How does a small protein hold on to a surface where acidic side chains sit right beside greasy ones? Charged groups are comfortable in water, so a binder must compensate them or leave them wet while it covers their nonpolar neighbours. That is the problem posed by our site on a Bacillaceae enzyme, UDP-4-amino-4,6-dideoxy-N-acetyl-beta-L-altrosamine N-acetyltransferase. Every structure and binding outcome here is computed, and none is measured.

Here is the target: MMELRELTEEYLPIVLQWRNSDHVRFVMYNQDKISWEEHQSWFERISNNPAHRVFLYFAEQKPLGLVQISEINKNHKRCYWGFYIGEKDAPKGSGTKMGQLAIDKMFSDLQMNKICAEVMETNKISLAYHKKLGFEREGLFKQHIKNGDSYLNVVTMALLRENWKG

And here is our starting minibinder, of 74 residues: SFLDQFEKALKSSPNKQFAVAKQYKIFRKKYKSNPKLVSKLGELIAEKGAGSNFNEDELKDFFEALKKILEEAQ

Here is the predicted structure of the unmutated complex.
């Protein structure tokens, strides 16, 4: 049984442990560890913001990953998404299954038309992953993220409902 | 006690993360009037207790820390 469940407070410690792990935090825009207090403040902000929804991916009742759906615009039926697999020992294919369930939810339950993603140009794995799911490149934000003494480009990608095969 | 229940749930569960979340939920409800205590357990879980890789030494370390938190709250 694989499913998405909205993030609830009892899972905040597990999510923080994932977020602060090396395999997750080093692919985030902000690579610093987050304190428990910062994490609780984040949860309070998203709990009061209907345009930002956060889900946990469960397989056989075990939480394995996290999906964020942000900038949900009901007038334009457009949103952004981001995700990670938190558990290092997650079964092979967990990321693909999580992405499929999330995309289905965004097009079905949330009635979106367009799902947008921002992917660092250096993140070749994520670029290939999005392309595999049917995302297409729309543009490039040049020098969008400051990284130490240099800057990183961000590729913009999107998936339209009409191109989603389920 | 809560400590005994948590330890039994964690040691007997094939799904450590789910067991931890359930015990944290129970704790939050029981101690809702003491948000600092709830936060201390949340932080402890995030630091030591949320992974699938709990070995015997890690379990012992976790429950010793939890016991100290509960004793200091009395």
């Amino acid at each position: 049984m694989m499913e998405l469940r909205e993030l609830t407070e009892e899972y905040l410690p597990i999510v923080l442990q994932w977020r602060n792990s090396d395999h997750v935090r080093f692919v985030m825009y902000n690579q610093d560890k987050i304190s428990w207090e910062e994490h609780q403040s984040w949860f309070e902000r998203i709990s009061n913001n209907p345009a930002h929804r956060v889900f946990l991916y469960f397989a056989e009742q075990k939480p394995l990953g996290l999906v964020q759906i942000s900038e949900i615009n009901k007038n334009h039926k457009r949103c952004y998404w981001g995700f990670y697999i938190g558990e290092k020992d997650a079964p092979k294919g967990s990321g693909t299954k999580m992405g499929q369930l999330a995309i289905d939810k965004m097009f079905s339950d949330l009635q979106m038309n367009k799902i947008c993603a921002e992917v660092m140009e250096t993140n070749k794995i994520s670029l290939a992953y999005h392309k595999k799911l049917g995302f297409e490149r729309e543009g490039l934000f040049k020098q969008h993220i400051k990284n130490g003494d240099s800057y990183l480009n961000v590729v913009t990608m999107a998936l339209l409902r009409e191109n989603w095969k389920g | 006690s809560f400590l005994d229940q948590f330890e039994k749930a964690l040691k007997s569960s094939p799904n450590k993360q789910f067991a931890v979340a359930k015990q944290y939920k129970i704790f939050r409800k029981k101690y809702k009037s003491n948000p600092k205590l709830v936060s201390k357990l949340g932080e402890l879980i995030a630091e030591k207790g949320a992974g699938s890789n709990f070995n015997e030494d890690e379990l012992k370390d976790f429950f010793e820390a939890l016991k100290k938190i509960l004793e200091e709250a009395q």

On the target, P13, I14, L16 and W36 offer nonpolar surface, among the acids E9, E10, E37 and E87. The binder meets them with its second and third helices and nearby loops. Each mutant is built on the best design so far, which we call the template, and compared with it. Substitutions always refer to the binder.

## Mutant 1: F18W, A46R, K48N

Binder A46 rests against target P13 and L16, while F18 grazes target R5, Y11 and Q61, and K48 makes no lasting contact. The mutant complex is predicted to hold together far less tightly than the template's. No reliable pose emerges. A long, charged arginine may suit that nonpolar spot poorly, but we cannot separate the three substitutions.

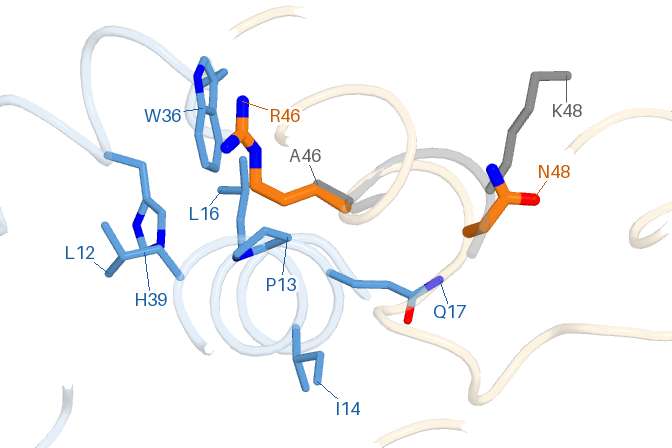
A46R and K48N are overlaid on the template's pose near target P13, L16 and W36, with old side chains gray, new ones orange and target residues blue. Throughout, dashed lines are the polar contacts of just the one model drawn; only those that persist from model to model count as bonds in the text.

## Mutant 2: Y24R, A50T

Binder Y24 lies against target E10 and P13, and A50 just brushes target Q17. Predicted affinity falls sharply, and the binder has no dependable placement. Arginine looks attractive beside a glutamate, but it gives up an aromatic ring next to proline, which may matter more. Threonine could also contribute.

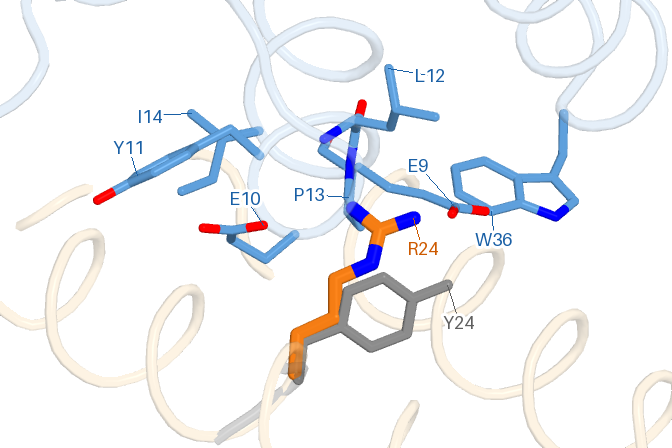
Y24R is overlaid on the template's pose beside target E9, E10, P13 and W36.

## Mutant 3: N15D, S39H, A46L

Binder N15 hydrogen-bonds to the backbone of target Q61 and touches K62. S39 hydrogen-bonds to target Q40 and, through its own backbone, to W36. A46 meets target P13 and L16. Predicted recognition is much poorer than the template's, with no trustworthy pose. Aspartate lacks asparagine's side-chain hydrogen-bond donor, and histidine or leucine may crowd a close fit.

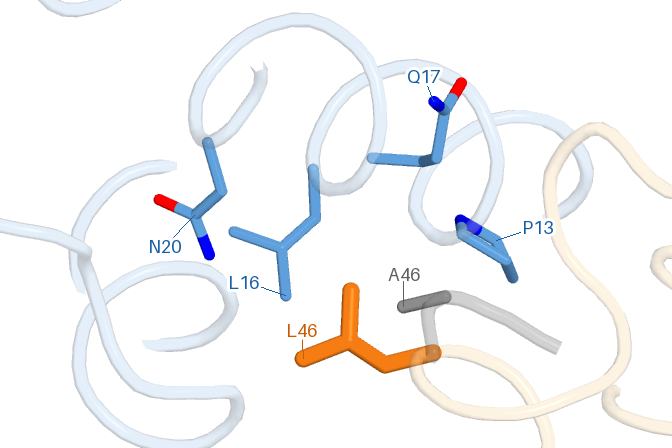
A46L is shown with target P13, L16, Q17 and N20.

## Mutant 4: Y24R, S39Y, G51Y

We replace the binder's ring against target E10 and P13, the serine bonded to target W36 and Q40, and the glycine whose backbone bonds to target Q17. Our model suggests that this severely hinders recognition, and it cannot place the binder with confidence. Y24R appears in another setback, though tyrosines replacing such small residues are equally plausible causes.

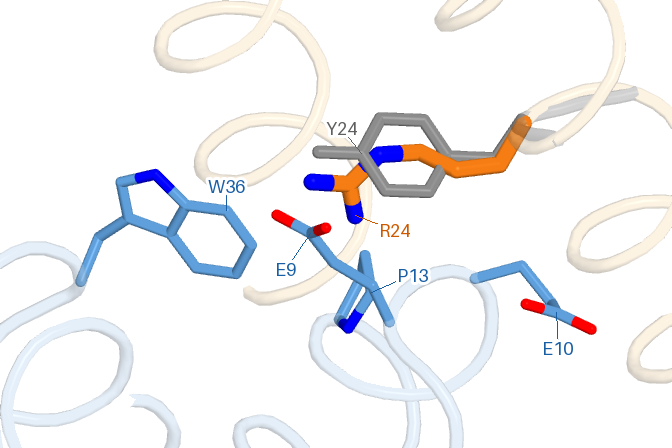
Y24R is overlaid on the template's pose near target E9, E10, P13 and W36.

## Mutant 5: R28H, G42L

Binder R28 forms a salt bridge with target E9, and G42 lightly touches target P13 and W36. The result is a far looser binder, by prediction, and its position is uncertain. Glycine lets a helix approach a surface closely, so leucine might push it away. Histidine's own effect is unknown.

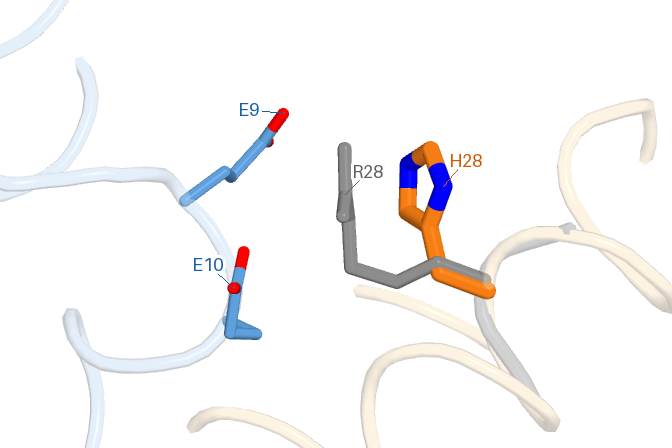
R28H is overlaid on the template's pose beside target E9 and E10.

## Mutant 6: K25R, S52Y

Binder K25 leans on target E10, and S52 hydrogen-bonds to target E87. The modelled complex is less tight than the template's. R25 gains a salt bridge with target E10, while Y52 lies against target K62 and E87 without the hydrogen bond. Perhaps covering a carboxylate while removing its partner costs more than an exposed salt bridge earns.

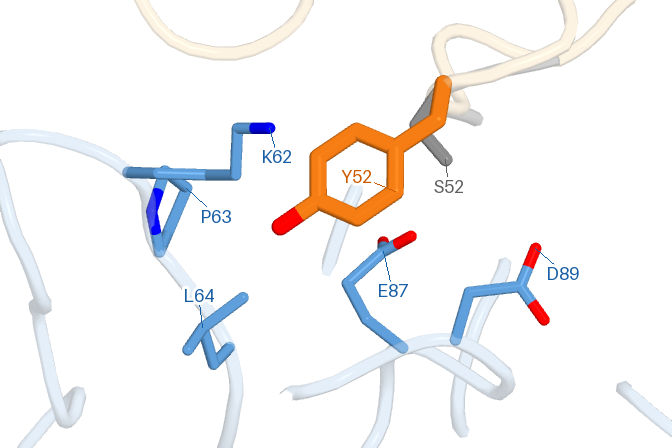
S52Y is shown among target K62, P63, E87 and D89.

## Mutant 7: E47H, G51L

Binder E47 has no regular partner on the target, and the backbone of G51 hydrogen-bonds to target Q17. Computed affinity drops steeply, and no convincing pose remains. Glycine can adopt loop conformations that are costly for other residues, which may explain why mutants with leucine or tyrosine here both fare badly.

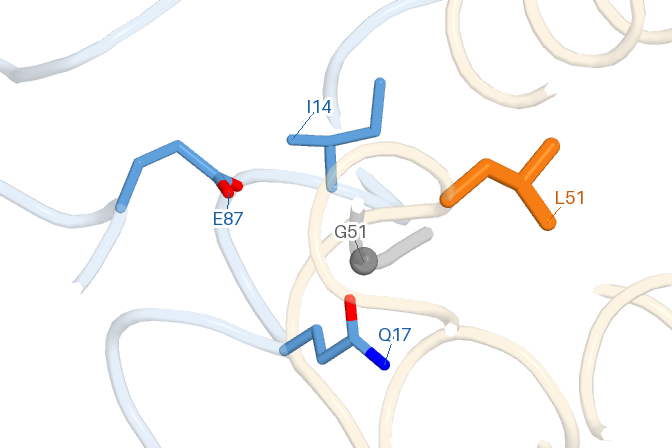
G51L is overlaid on the template's pose near target I14, Q17 and E87.

## Mutant 8: K25Y, S39M

Binder K25 contacts target E10, and S39 bonds to target W36 and Q40. Recognition is predicted to be far poorer, and we get no reliable arrangement to inspect. Methionine may be too long and nonpolar beside the target's glutamine, while tyrosine removes a positive charge near an acid.

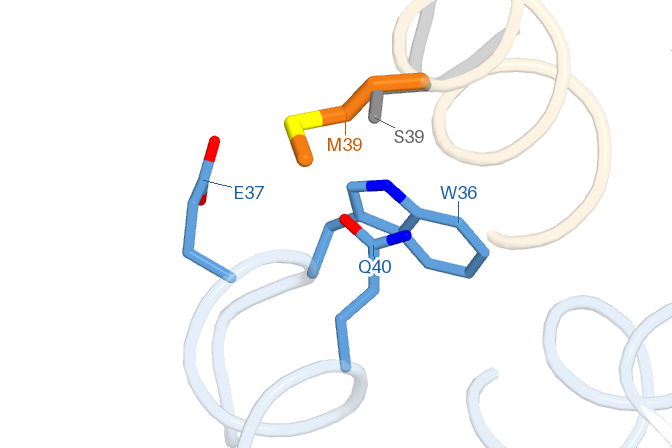
S39M is overlaid on the template's pose beside target W36, E37 and Q40.

## Mutant 9: E43D, A46S, A50S

Binder E43 rests on target W36, near the like charge of E37. A46 touches target P13 and L16, and A50 skims target Q17. Our model suggests these modest changes greatly hinder recognition, leaving the pose unresolved. Aspartate keeps the negative charge, serine brings a hydroxyl to nonpolar surface, and both favor helices less than the residues they replace. Any of that could contribute.

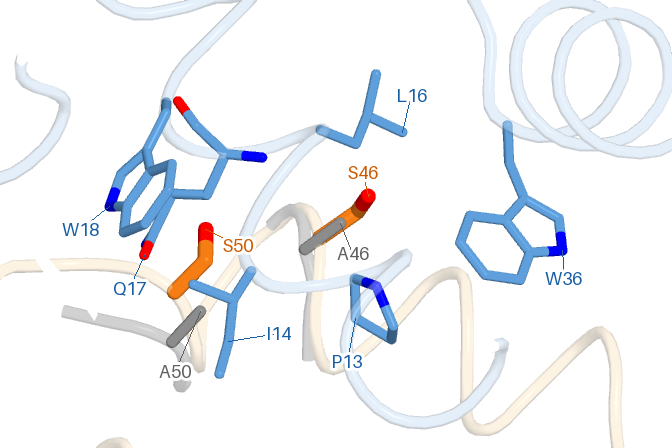
A46S and A50S are overlaid on the template's pose near target P13, I14, L16 and Q17.

## Mutant 10: S12E, Y24F

Binder S12 makes no consistent target contact, and Y24 sits against target E10 and P13. This pair gives a looser binder in the prediction. E12 stays out of contact, and F24 keeps the old neighbours and adds target W36, but binder S39 loses its hydrogen bonds to target W36 and Q40. Removing the hydroxyl may shift the fit, although the added glutamate could also matter.

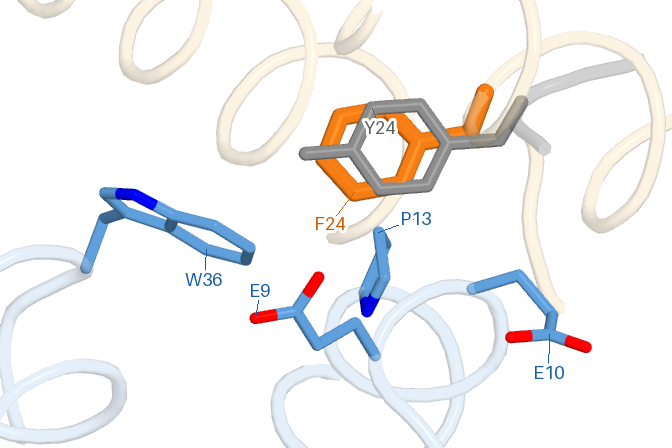
Y24F is shown with target E9, E10, P13 and W36.

## Mutant 11: I45V, S52D

Binder I45 presses against target P13, and S52 hydrogen-bonds to target E87. The complex is expected to be much less tight, and its geometry is undetermined. Aspartate likely meets repulsion from target E87 and D89, while valine offers the proline less nonpolar surface.

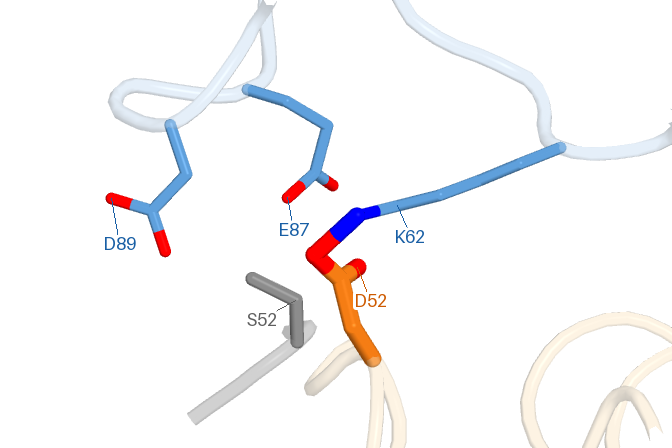
S52D is shown with target K62, E87 and D89.

## Mutant 12: R28K, G42N, A50H

Binder R28 pairs with target E9, G42 grazes target P13 and W36, and A50 brushes target Q17. Predicted affinity falls a long way, with no credible pose. Lysine preserves the charge, so added bulk at 42 or 50 seems the likelier cause. The starting design is still our template.

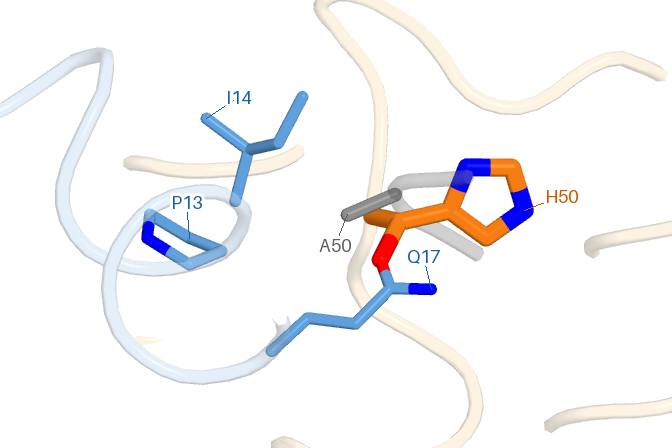
A50H is shown beside target P13, I14 and Q17.

## Mutant 13: Q17L, S39N

The binder's Q17 lies among target I14, K62, P63 and E87, hydrogen-bonding to that glutamate. S39 bonds to target W36 and Q40. Predicted recognition is improved, and this becomes the template.

L17 contacts target I14, P63 and E87, without the hydrogen bond. N39 bonds to target W36 and Q40 and also rests against the tryptophan. Elsewhere, binder Y24 reaches target W36, and binder G51 loses its bond to target Q17. Leucine plausibly suits the isoleucine and proline, while a compact amide keeps polar contacts at 39. The credit belongs to the pair.

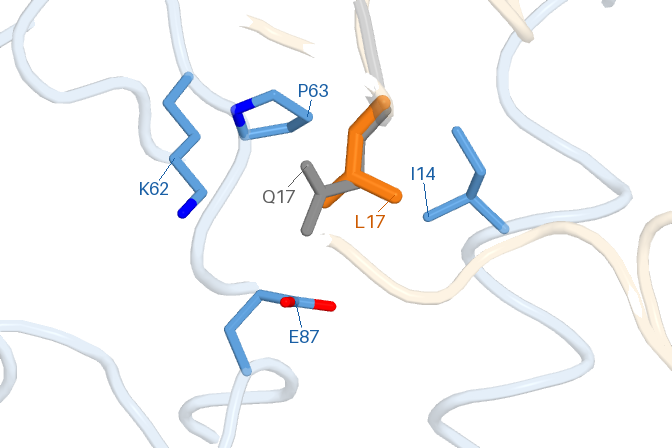
Q17L is shown among target I14, K62, P63 and E87.

## Mutant 14: G42E, I45Y

Binder G42 sits at the fringe of target P13 and W36, and I45 contacts that same proline. Our model suggests a large loss of recognition and finds no dependable pose. Both substitutions add bulk, and every mutant replacing G42 has fared badly, so space here is probably scarce.

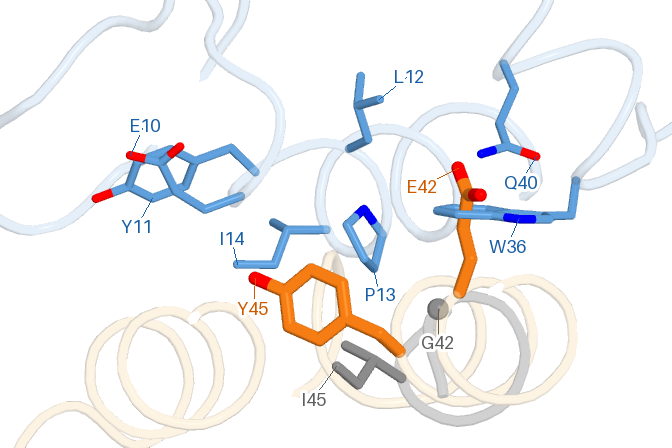
G42E and I45Y are overlaid on the template's pose near target P13, I14, W36 and Q40.

## Mutant 15: R28M, E43Q

Binder R28 has its salt bridge to target E9, and E43 lies on target W36, close to E37. This pair yields a tighter predicted binder, and we carry both substitutions forward.

M28 lies along target E9 and E10, and Q43 keeps the contact with target W36 without carrying a charge toward E37. Relieving that repulsion is a plausible explanation, though neither change is tested alone. In this combination, the salt bridge is dispensable.

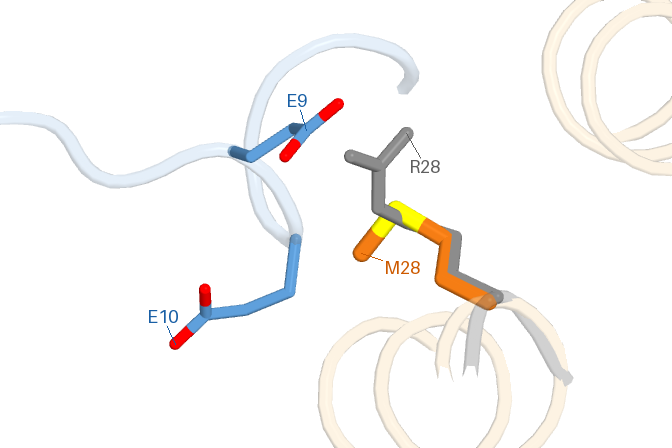
R28M is shown beside target E9 and E10.

## Mutant 16: Y24W, K40A

Binder Y24 now touches target E10, P13 and W36, while K40 has no persistent target contact. The mutant complex is predicted to be far less tight than the template's, and no pose is reliable. The contacts do not tell us whether the larger ring or the missing lysine is responsible.

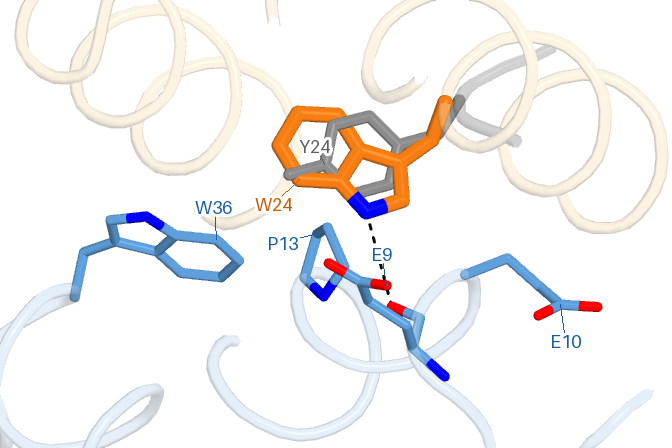
Y24W is shown with target E9, E10, P13 and W36.

## Mutant 17: D4E, A19V, Y24W

Binder D4 and A19 make no regular target contacts, and Y24 again starts against target E10, P13 and W36. Predicted affinity rises, and all three substitutions enter the template.

W24 keeps those neighbours and hydrogen-bonds to the backbone of target E9. Binder V20 now touches target I14, and Q43 bonds to the backbone of target W36, while K25 and M28 let go of target E10. E4 and V19 remain out of contact. Tryptophan's broad ring and NH donor seem well suited here, yet the same substitution fared badly with K40A. Its companions evidently matter, in a way the contacts do not explain.

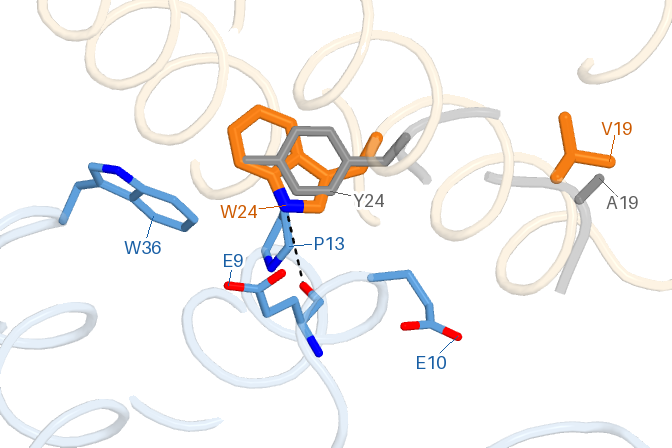
Y24W and A19V are shown with target E9, E10, P13 and W36.

## What this target asks of a binder

Mutant 17 is the best design overall, carrying D4E, Q17L, A19V, Y24W, R28M, S39N and E43Q. It is predicted to bind far better than the start, with a confidently modelled interface.

Its sequence is: SFLEQFEKALKSSPNKLFVVAKQWKIFMKKYKSNPKLVNKLGQLIAEKGAGSNFNEDELKDFFEALKKILEEAQ

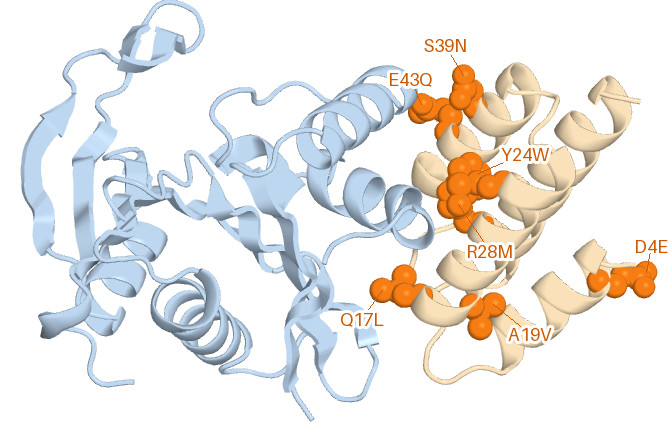
The whole final complex has the target in pale blue, the binder in pale orange and the side chains that differ from the start as orange spheres.

Because substitutions always came in groups, these lessons are inferences. The predictions favor a close nonpolar fit around target P13 and I14, supplied by binder L17, V20, I45, A46 and A50, with A21 against target E10 and Y11. At binder position 24, they favor an aromatic ring that can also donate a hydrogen bond, with tryptophan depending on its context.

Around that core, they favor neutral side chains: the binder's amides N39 and Q43 bonding to target W36, N15 bonding to the backbone of target Q61, a small hydroxyl at 52 for target E87, and methionine at 28 along target E9.

They argue against replacing binder G42, A46, A50 or G51, against long or ring-bearing side chains at 39, and against acids facing target E37 or E87. Nor do they reward simply adding arginines near the glutamates. On this acidic surface, the predictions favor close packing and uncharged hydrogen bonds.